Designing a nanobody against a TonB C-terminal domain

The starting design is a 125-residue nanobody modelled on a TonB C-terminal domain-containing protein from Verrucomicrobiae.

Target sequence: MDIPRFGRRGKFSDDEDDPLGAGDAAEPPVPTLKTQPIYPSALLKKSIGGKVLVTAVVNVSGQVVKATIKQSSGQNDLDKAAVQAVLKWKFKPGKKNGKPVQATCLIPYTFEVKKN

Starting nanobody: QVQLVESGGGLVQAGGSLRLACIASGRTSNLAVMAWFRQAPGKEREFVAAILLFGRKTYYGESVKGRFTISRDNAKNTVYLQMNRLKPEDTAVYFCAAADWFFGLPSVPKRYEFWGQGTQVTVSS

Modelled complex:
Amino acid sequence: MDIPRFGRRGKFSDDEDDPLGAGDAAEPPVPTLKTQPIYPSALLKKSIGGKVLVTAVVNVSGQVVKATIKQSSGQNDLDKAAVQAVLKWKFKPGKKNGKPVQATCLIPYTFEVKKN
Amino acid sequence: QVQLVESGGGLVQAGGSLRLACIASGRTSNLAVMAWFRQAPGKEREFVAAILLFGRKTYYGESVKGRFTISRDNAKNTVYLQMNRLKPEDTAVYFCAAADWFFGLPSVPKRYEFWGQGTQVTVSS
């Protein structure tokens, strides 16, 4: 399948912040284990939630070797919980020309206290 | 763990409009991206549009830019595709796709884990 051309319409993201550069005909990284964060008990008791977006660097073996906050929830303990969960994700690694490559993924989490 | 259901397809005259909806259900709170693809008879699947569910960035295929608009309902796990000034070449089955991680170009079908069954759009000349 040919991907659409993005000539003058530009790239998938902002030029100065095109963080996920493996847009070639490579096989994408595919999660094989997705971990959920542990809701910090103090924040859970106060019903304090938020949304976190994490940048994950996935190496050629499919391991997450770096996880950093792309968009903070505004609560440091929620952000830390998200990073710890992302570090435990496992992937089938992405490939380019048949060879495993490092890739950068965005992984969101939503912390909310669900009411019955 | 995520199910996607498309609606809003049908028959319309050239120059007309349709609005497709994709409703996500199941464990949807961590969806990162939702997208529309289409496949016409005898052709390969084509990227139509995508929206990031964090940050609201939108992306469009060249053939639909300026005519189609992707949007989402913040209160619902629903993404819409507003299709204006429809042409016979827009005739296709339209598929909704989603993933709970985001990597690379949104135009690549392999980046999406969850897929709907598709809805037929037919544009008569």

Numbering runs sequentially along each chain, with no antibody scheme. The binder's CDR3 forms most of the interface: Trp101 and Phe103 lie against a proline-rich part of the target, Phe102 pairs its backbone with target strand residue Leu106, and Asp100 and Glu113 form salt bridges to target Lys34. In CDR1, Ser29 and Asn30 hydrogen-bond to target Thr110. In CDR2, Phe54 rests on target Lys51, Leu53 and Pro108. All structures and binding effects here are computed estimates that await experimental confirmation.

Step 1. The CDR2 edit p.Phe54Leu is predicted to weaken binding. Leucine still reaches target Lys51 and Leu53 but loses Pro108, and the pose shifts. The smaller side chain probably covers this largely nonpolar patch less well.

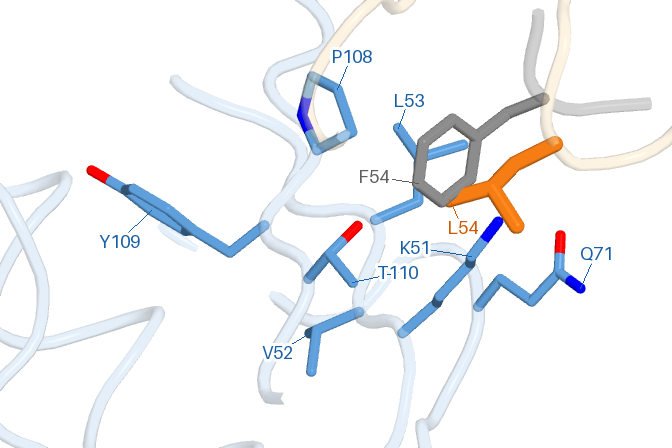
p.Phe54Leu near target Lys51, Leu53 and Pro108, with the old side chain gray, the new one orange and target residues blue. Each close-up shows one of several predicted models, with close polar atoms joined by dashes; the text follows the consensus of the predictions, so the two can differ.

Step 2. With p.Phe54Asp, predicted binding is greatly reduced. No reliable pose emerges, so new contacts cannot be described. A carboxylate is plausibly costly to bury against target Leu53 and Pro108.

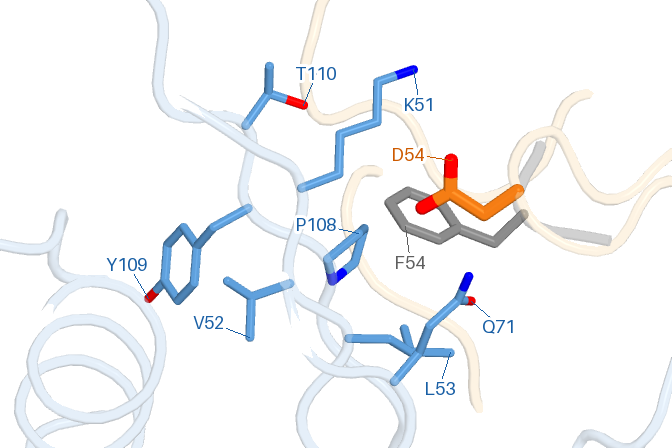
p.Phe54Asp with target Lys51, Leu53 and Pro108.

Step 3. Together, p.Ala32Phe, p.Phe54Ile and p.Leu105Asp are far inferior by the score. In CDR1, Phe32 extends beyond target Pro108 to Leu20, Leu53 and Leu106. Ile54 trades target Lys51 and Pro108 for Gln71, while Asp105 in CDR3 meets target Phe12 instead of Gly23. Binder Phe102 loses side-chain packing on target Leu106. Crowding is possible, but no single edit can be blamed.

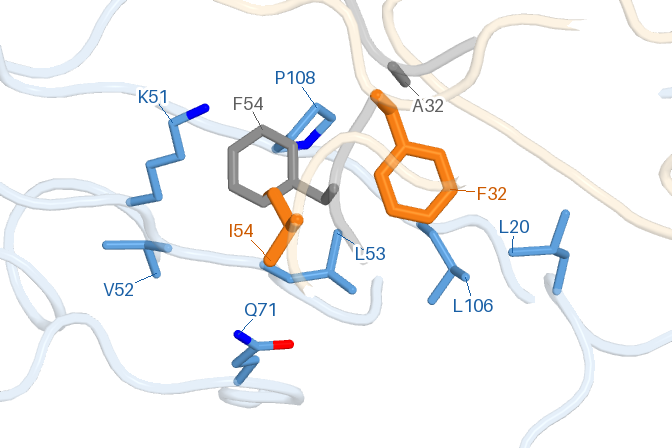
p.Phe54Ile and p.Ala32Phe amid target Leu53, Leu106 and Pro108.

Step 4. In CDR1, p.Asn30Ile is predicted to weaken binding sharply. Asparagine hydrogen-bonds to target Gln36 and the Thr110 backbone while lying against Tyr109. Isoleucine's side chain cannot form hydrogen bonds, which may explain why the complex has no dependable pose.

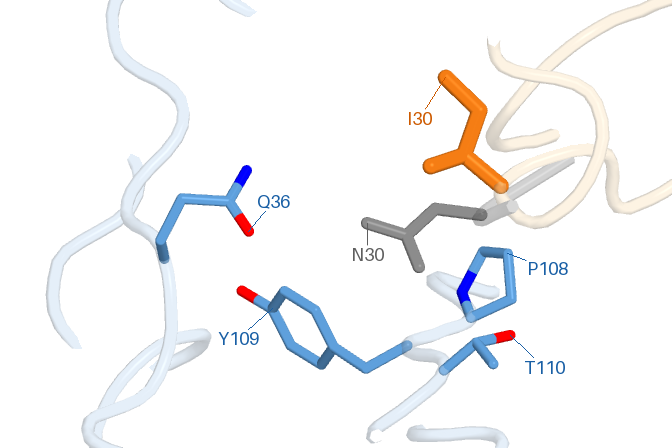
p.Asn30Ile beside target Gln36, Tyr109 and Thr110.

Step 5. The CDR3 edit p.Gly104Ser leaves predicted binding about unchanged. Serine settles against target Leu20, which glycine only grazes, but binder Phe103 loses target Ala22. The starting design remains the current lead.

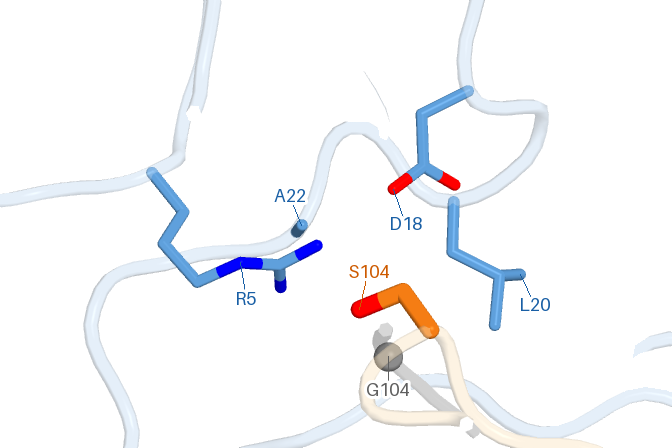
p.Gly104Ser near target Leu20 and Ala22.

Step 6. The CDR3 edits p.Trp101Tyr, p.Phe102Trp and p.Phe103Trp are jointly predicted to strengthen binding. Tyr101 keeps target Pro31 and Cys105, adds Phe91 and hydrogen-bonds to the Pro29 backbone. Trp102 preserves the pairing with target Leu106, and Trp103 spreads over target Pro19, Leu20, Glu27, Pro28, Pro29 and Cys105. Binder Lys57 and Tyr59 also engage target Asp17. Aromatic rings stack well on prolines, a plausible source of the gain, though the credit cannot be divided. All three edits enter the current lead.

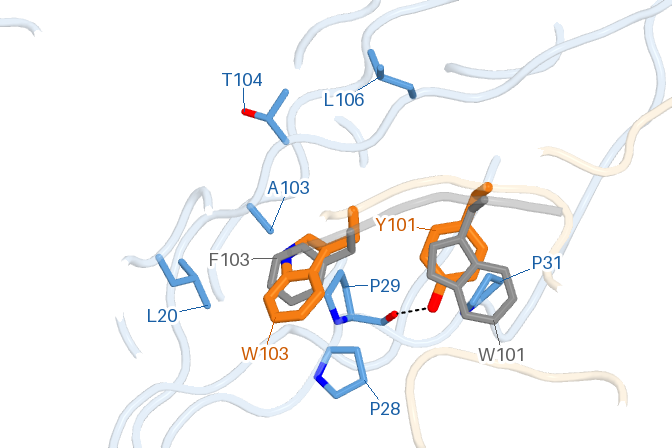
p.Phe103Trp and p.Trp101Tyr by target Pro28, Pro29 and Pro31.

Step 7. After p.Phe54Ile, p.Tyr101Phe and p.Gly104Pro, predicted binding is essentially unchanged. Phe101 loses the hydrogen bond to target Pro29 and the contact with Phe91, while Ile54 adds target Pro108 and Pro104 leans on target Pro19. Gains may offset losses, but neither Phe54 nor the Tyr101 hydroxyl appears indispensable here. The current lead stays.

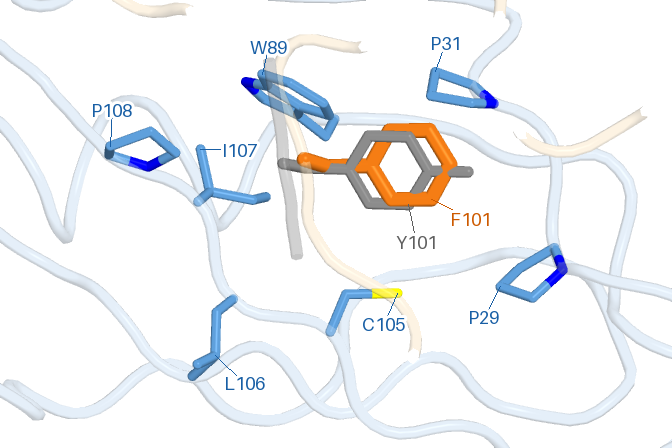
p.Tyr101Phe near target Pro29, Pro31 and Cys105.

Step 8. Combining p.Gly26Thr, p.Asn30His and p.Tyr101Met gives a design far inferior by the score. Binder position 26, in CDR1, has no lasting target contact either way. His30 loses asparagine's hydrogen bonds and only brushes target Thr110 and Glu112. Met101 retains tyrosine's packing without its hydrogen bond. Step 4 makes position 30 the main suspect, although its effect is not isolated.

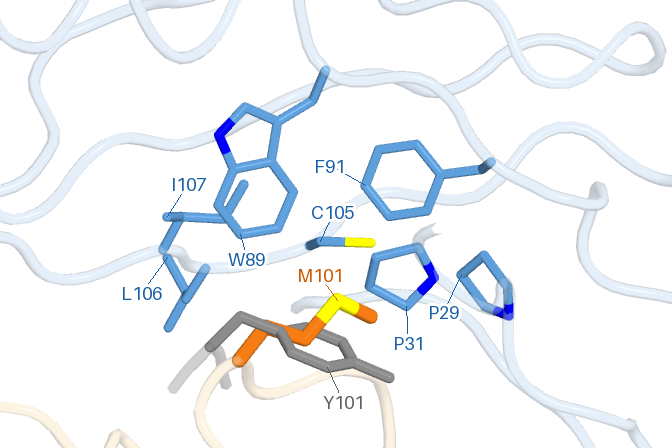
p.Tyr101Met with target Pro31, Phe91 and Cys105.

Step 9. The CDR2 edit p.Tyr59His is about level with the current lead by the score and is not kept. Histidine gives up tyrosine's hydrogen bond and packing with target Asp17, suggesting that this contact contributes little.

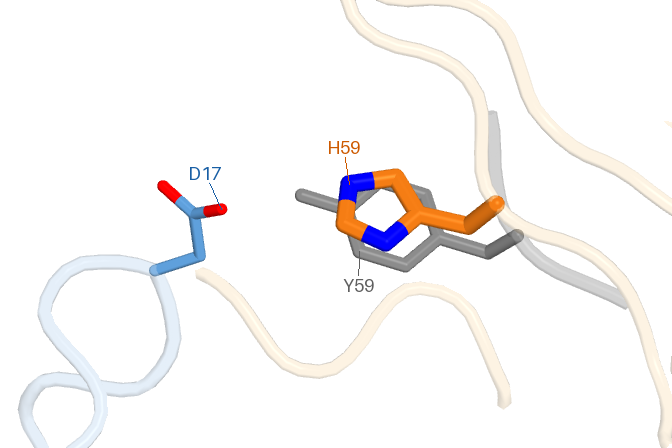
p.Tyr59His and target Asp17.

Step 10. With p.Asn30His, p.Ala32Pro and p.Trp103Val, predicted binding is much reduced. His30 again loses the hydrogen bonds, and neighbouring Ser29 loses its own to target Thr110. Pro32 still touches target Pro108, while Val103 keeps only target Pro29 and Cys105 from tryptophan's broad footprint. Both lost hydrogen bonds and lost packing could contribute.

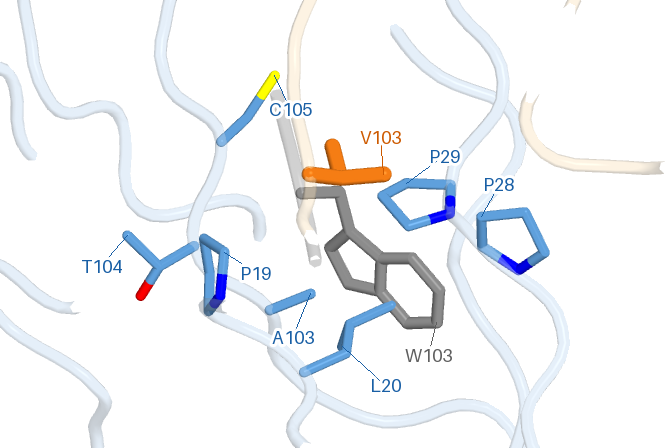
p.Trp103Val among target Pro28, Pro29 and Cys105.

Step 11. On its own, p.Ala32Leu is predicted to weaken binding greatly. Leucine adds target Leu53 and Leu106 to alanine's contact with Pro108, but the pose moves and binder Asn30 loses its bond to target Gln36. Extra bulk seems to displace better interactions, consistent with the larger residues tried here in steps 3 and 10.

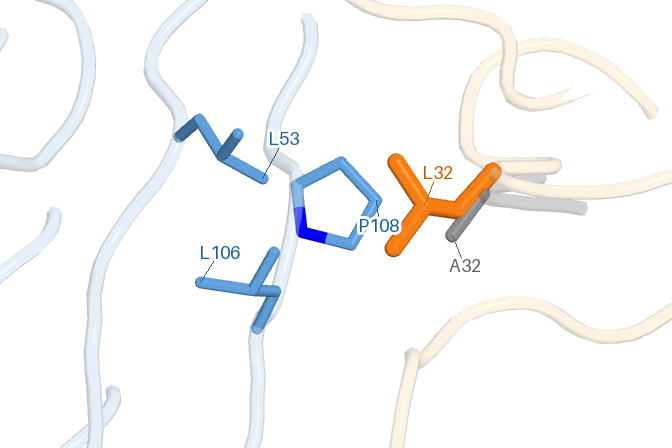
p.Ala32Leu against target Leu53, Leu106 and Pro108.

Step 12. The CDR3 edit p.Glu113Gln is inferior by the score. Glutamate forms a salt bridge with target Lys34, whereas neutral glutamine scarcely reaches Lys34 or Pro31. Their shapes are similar, so the missing charge is the likely cause.

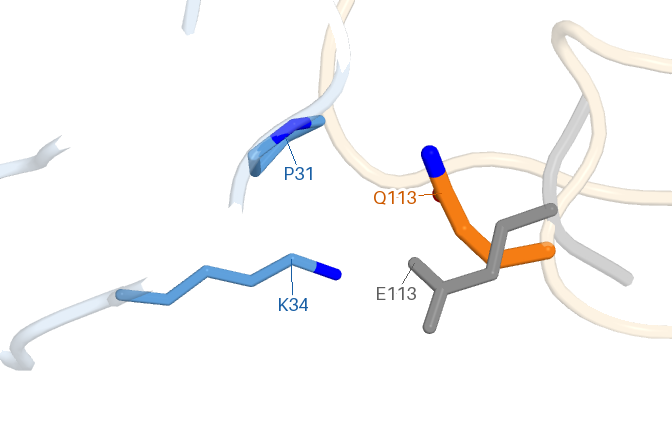
p.Glu113Gln near target Pro31 and Lys34.

Step 13. With p.Arg56Asp in CDR2, predicted binding is improved. Neither side chain holds a steady contact with the target, so contacts do not explain the gain. A longer-range charge effect is possible. Asp56 joins the current lead.

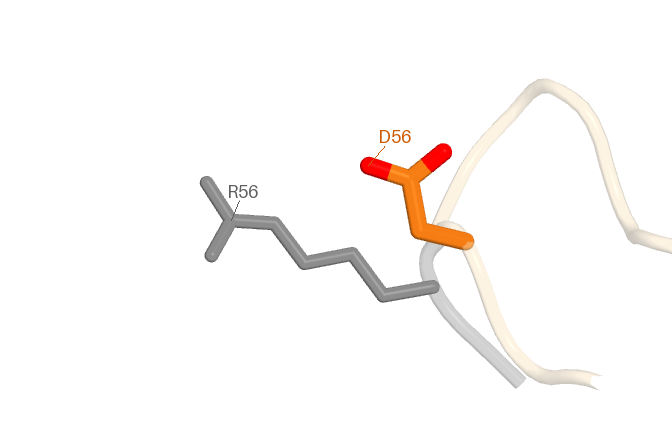
p.Arg56Asp, with no target residue close enough to be drawn.

Step 14. The CDR3 edit p.Arg111Gln is predicted to strengthen binding. Arginine rests on target Pro28, which glutamine hardly touches. As the pose adjusts, binder Lys110 gains a salt bridge to target Glu27, and Trp103 gains target Ala26 while leaving Pro19 and Cys105. The benefit may come indirectly from this rearrangement. Gln111 is carried forward.

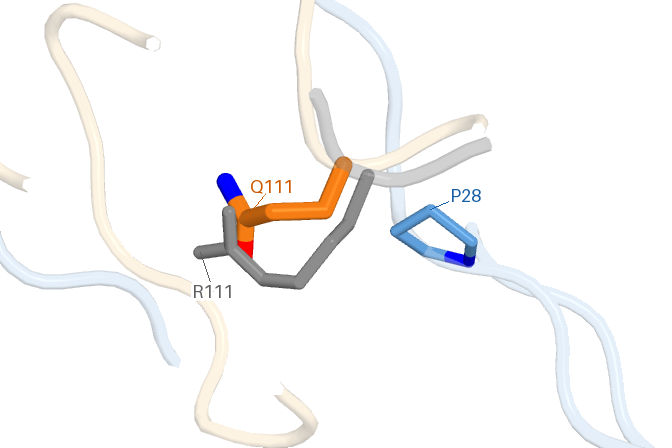
p.Arg111Gln beside target Pro28.

Step 15. Predicted binding is roughly unchanged by p.Gln111His. Histidine restores packing on target Pro28 to no evident advantage, suggesting that removing arginine matters more than making this contact. The current lead keeps glutamine.

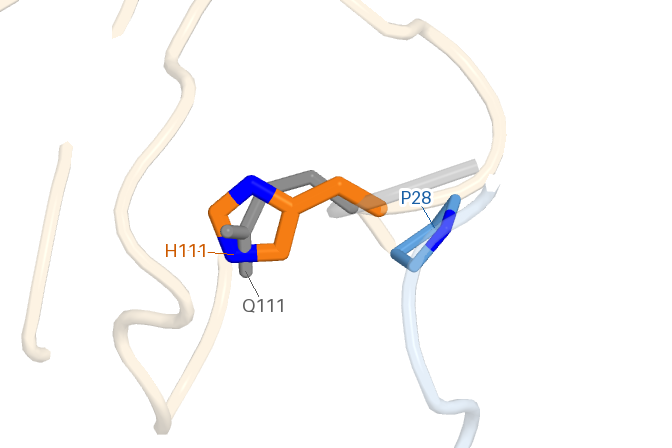
p.Gln111His beside target Pro28.

Step 16. With p.Tyr59Ile, the design is about equal by the score. Tyr59 no longer has a persistent target contact in the current lead, and isoleucine makes none either. As in step 9, the position looks tolerant, and tyrosine stays.

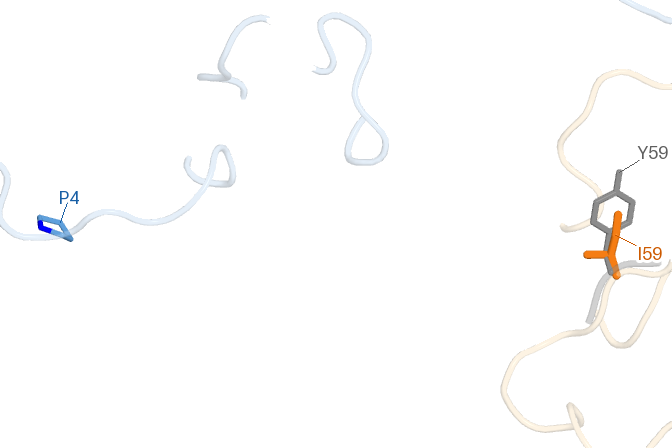
p.Tyr59Ile with target Pro4.

Step 17. The CDR3 edit p.Leu105Gly leaves predicted binding much the same. Leucine only skims target Ala26 and glycine makes no stable contact, so there is probably little to lose. The edit is not retained.

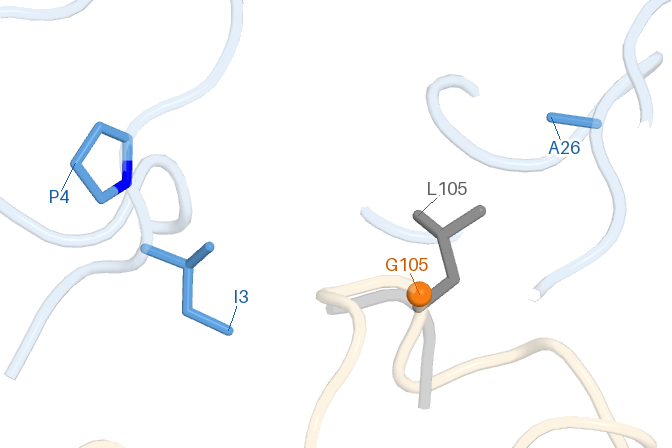
p.Leu105Gly near target Ile3, Pro4 and Ala26.

The best design is the one from step 14, carrying p.Arg56Asp, p.Trp101Tyr, p.Phe102Trp, p.Phe103Trp and p.Arg111Gln. It is far superior to the start by the score, and its interface is predicted with confidence.

Final nanobody: QVQLVESGGGLVQAGGSLRLACIASGRTSNLAVMAWFRQAPGKEREFVAAILLFGDKTYYGESVKGRFTISRDNAKNTVYLQMNRLKPEDTAVYFCAAADYWWGLPSVPKQYEFWGQGTQVTVSS

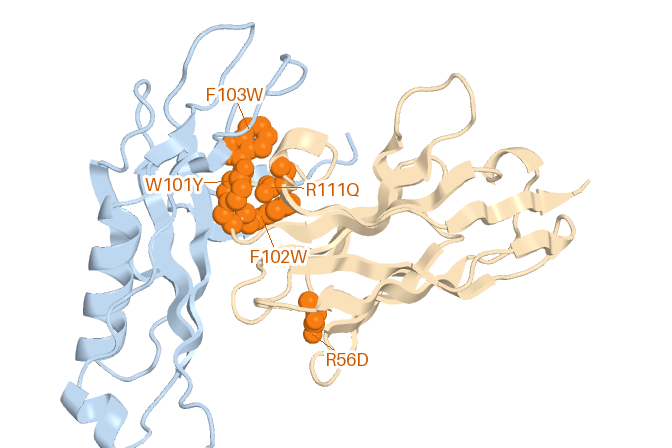
The final complex, with the target pale blue, the binder pale orange and side chains that differ from the start as orange spheres.

For this target, the predictions favor an aromatic CDR3 supported by polar anchors. Binder Tyr101, Trp102 and Trp103 work as a set, covering the target's Pro28, Pro29 and Pro31, reaching Phe91 and Cys105, and pairing with the Leu106 backbone. In CDR1, they favor asparagine at binder position 30, bonded to target Gln36 and Thr110, and a small alanine at 32 against target Pro108. Binder position 54 suits a large hydrophobic side chain, preferably phenylalanine, over target Leu53.

Target Lys34 is best met by an acid at binder position 113, alongside Asp100, while binder Lys110 pairs with target Glu27. Aspartate at binder position 56 and glutamine or histidine at 111 are favored over arginine. Binder positions 59, 104 and 105 tolerate the single edits tried. The changes to avoid, by these predictions, are added bulk at 32, aspartate or leucine at 54, loss of the hydrogen bonds at 30 and loss of the charge at 113.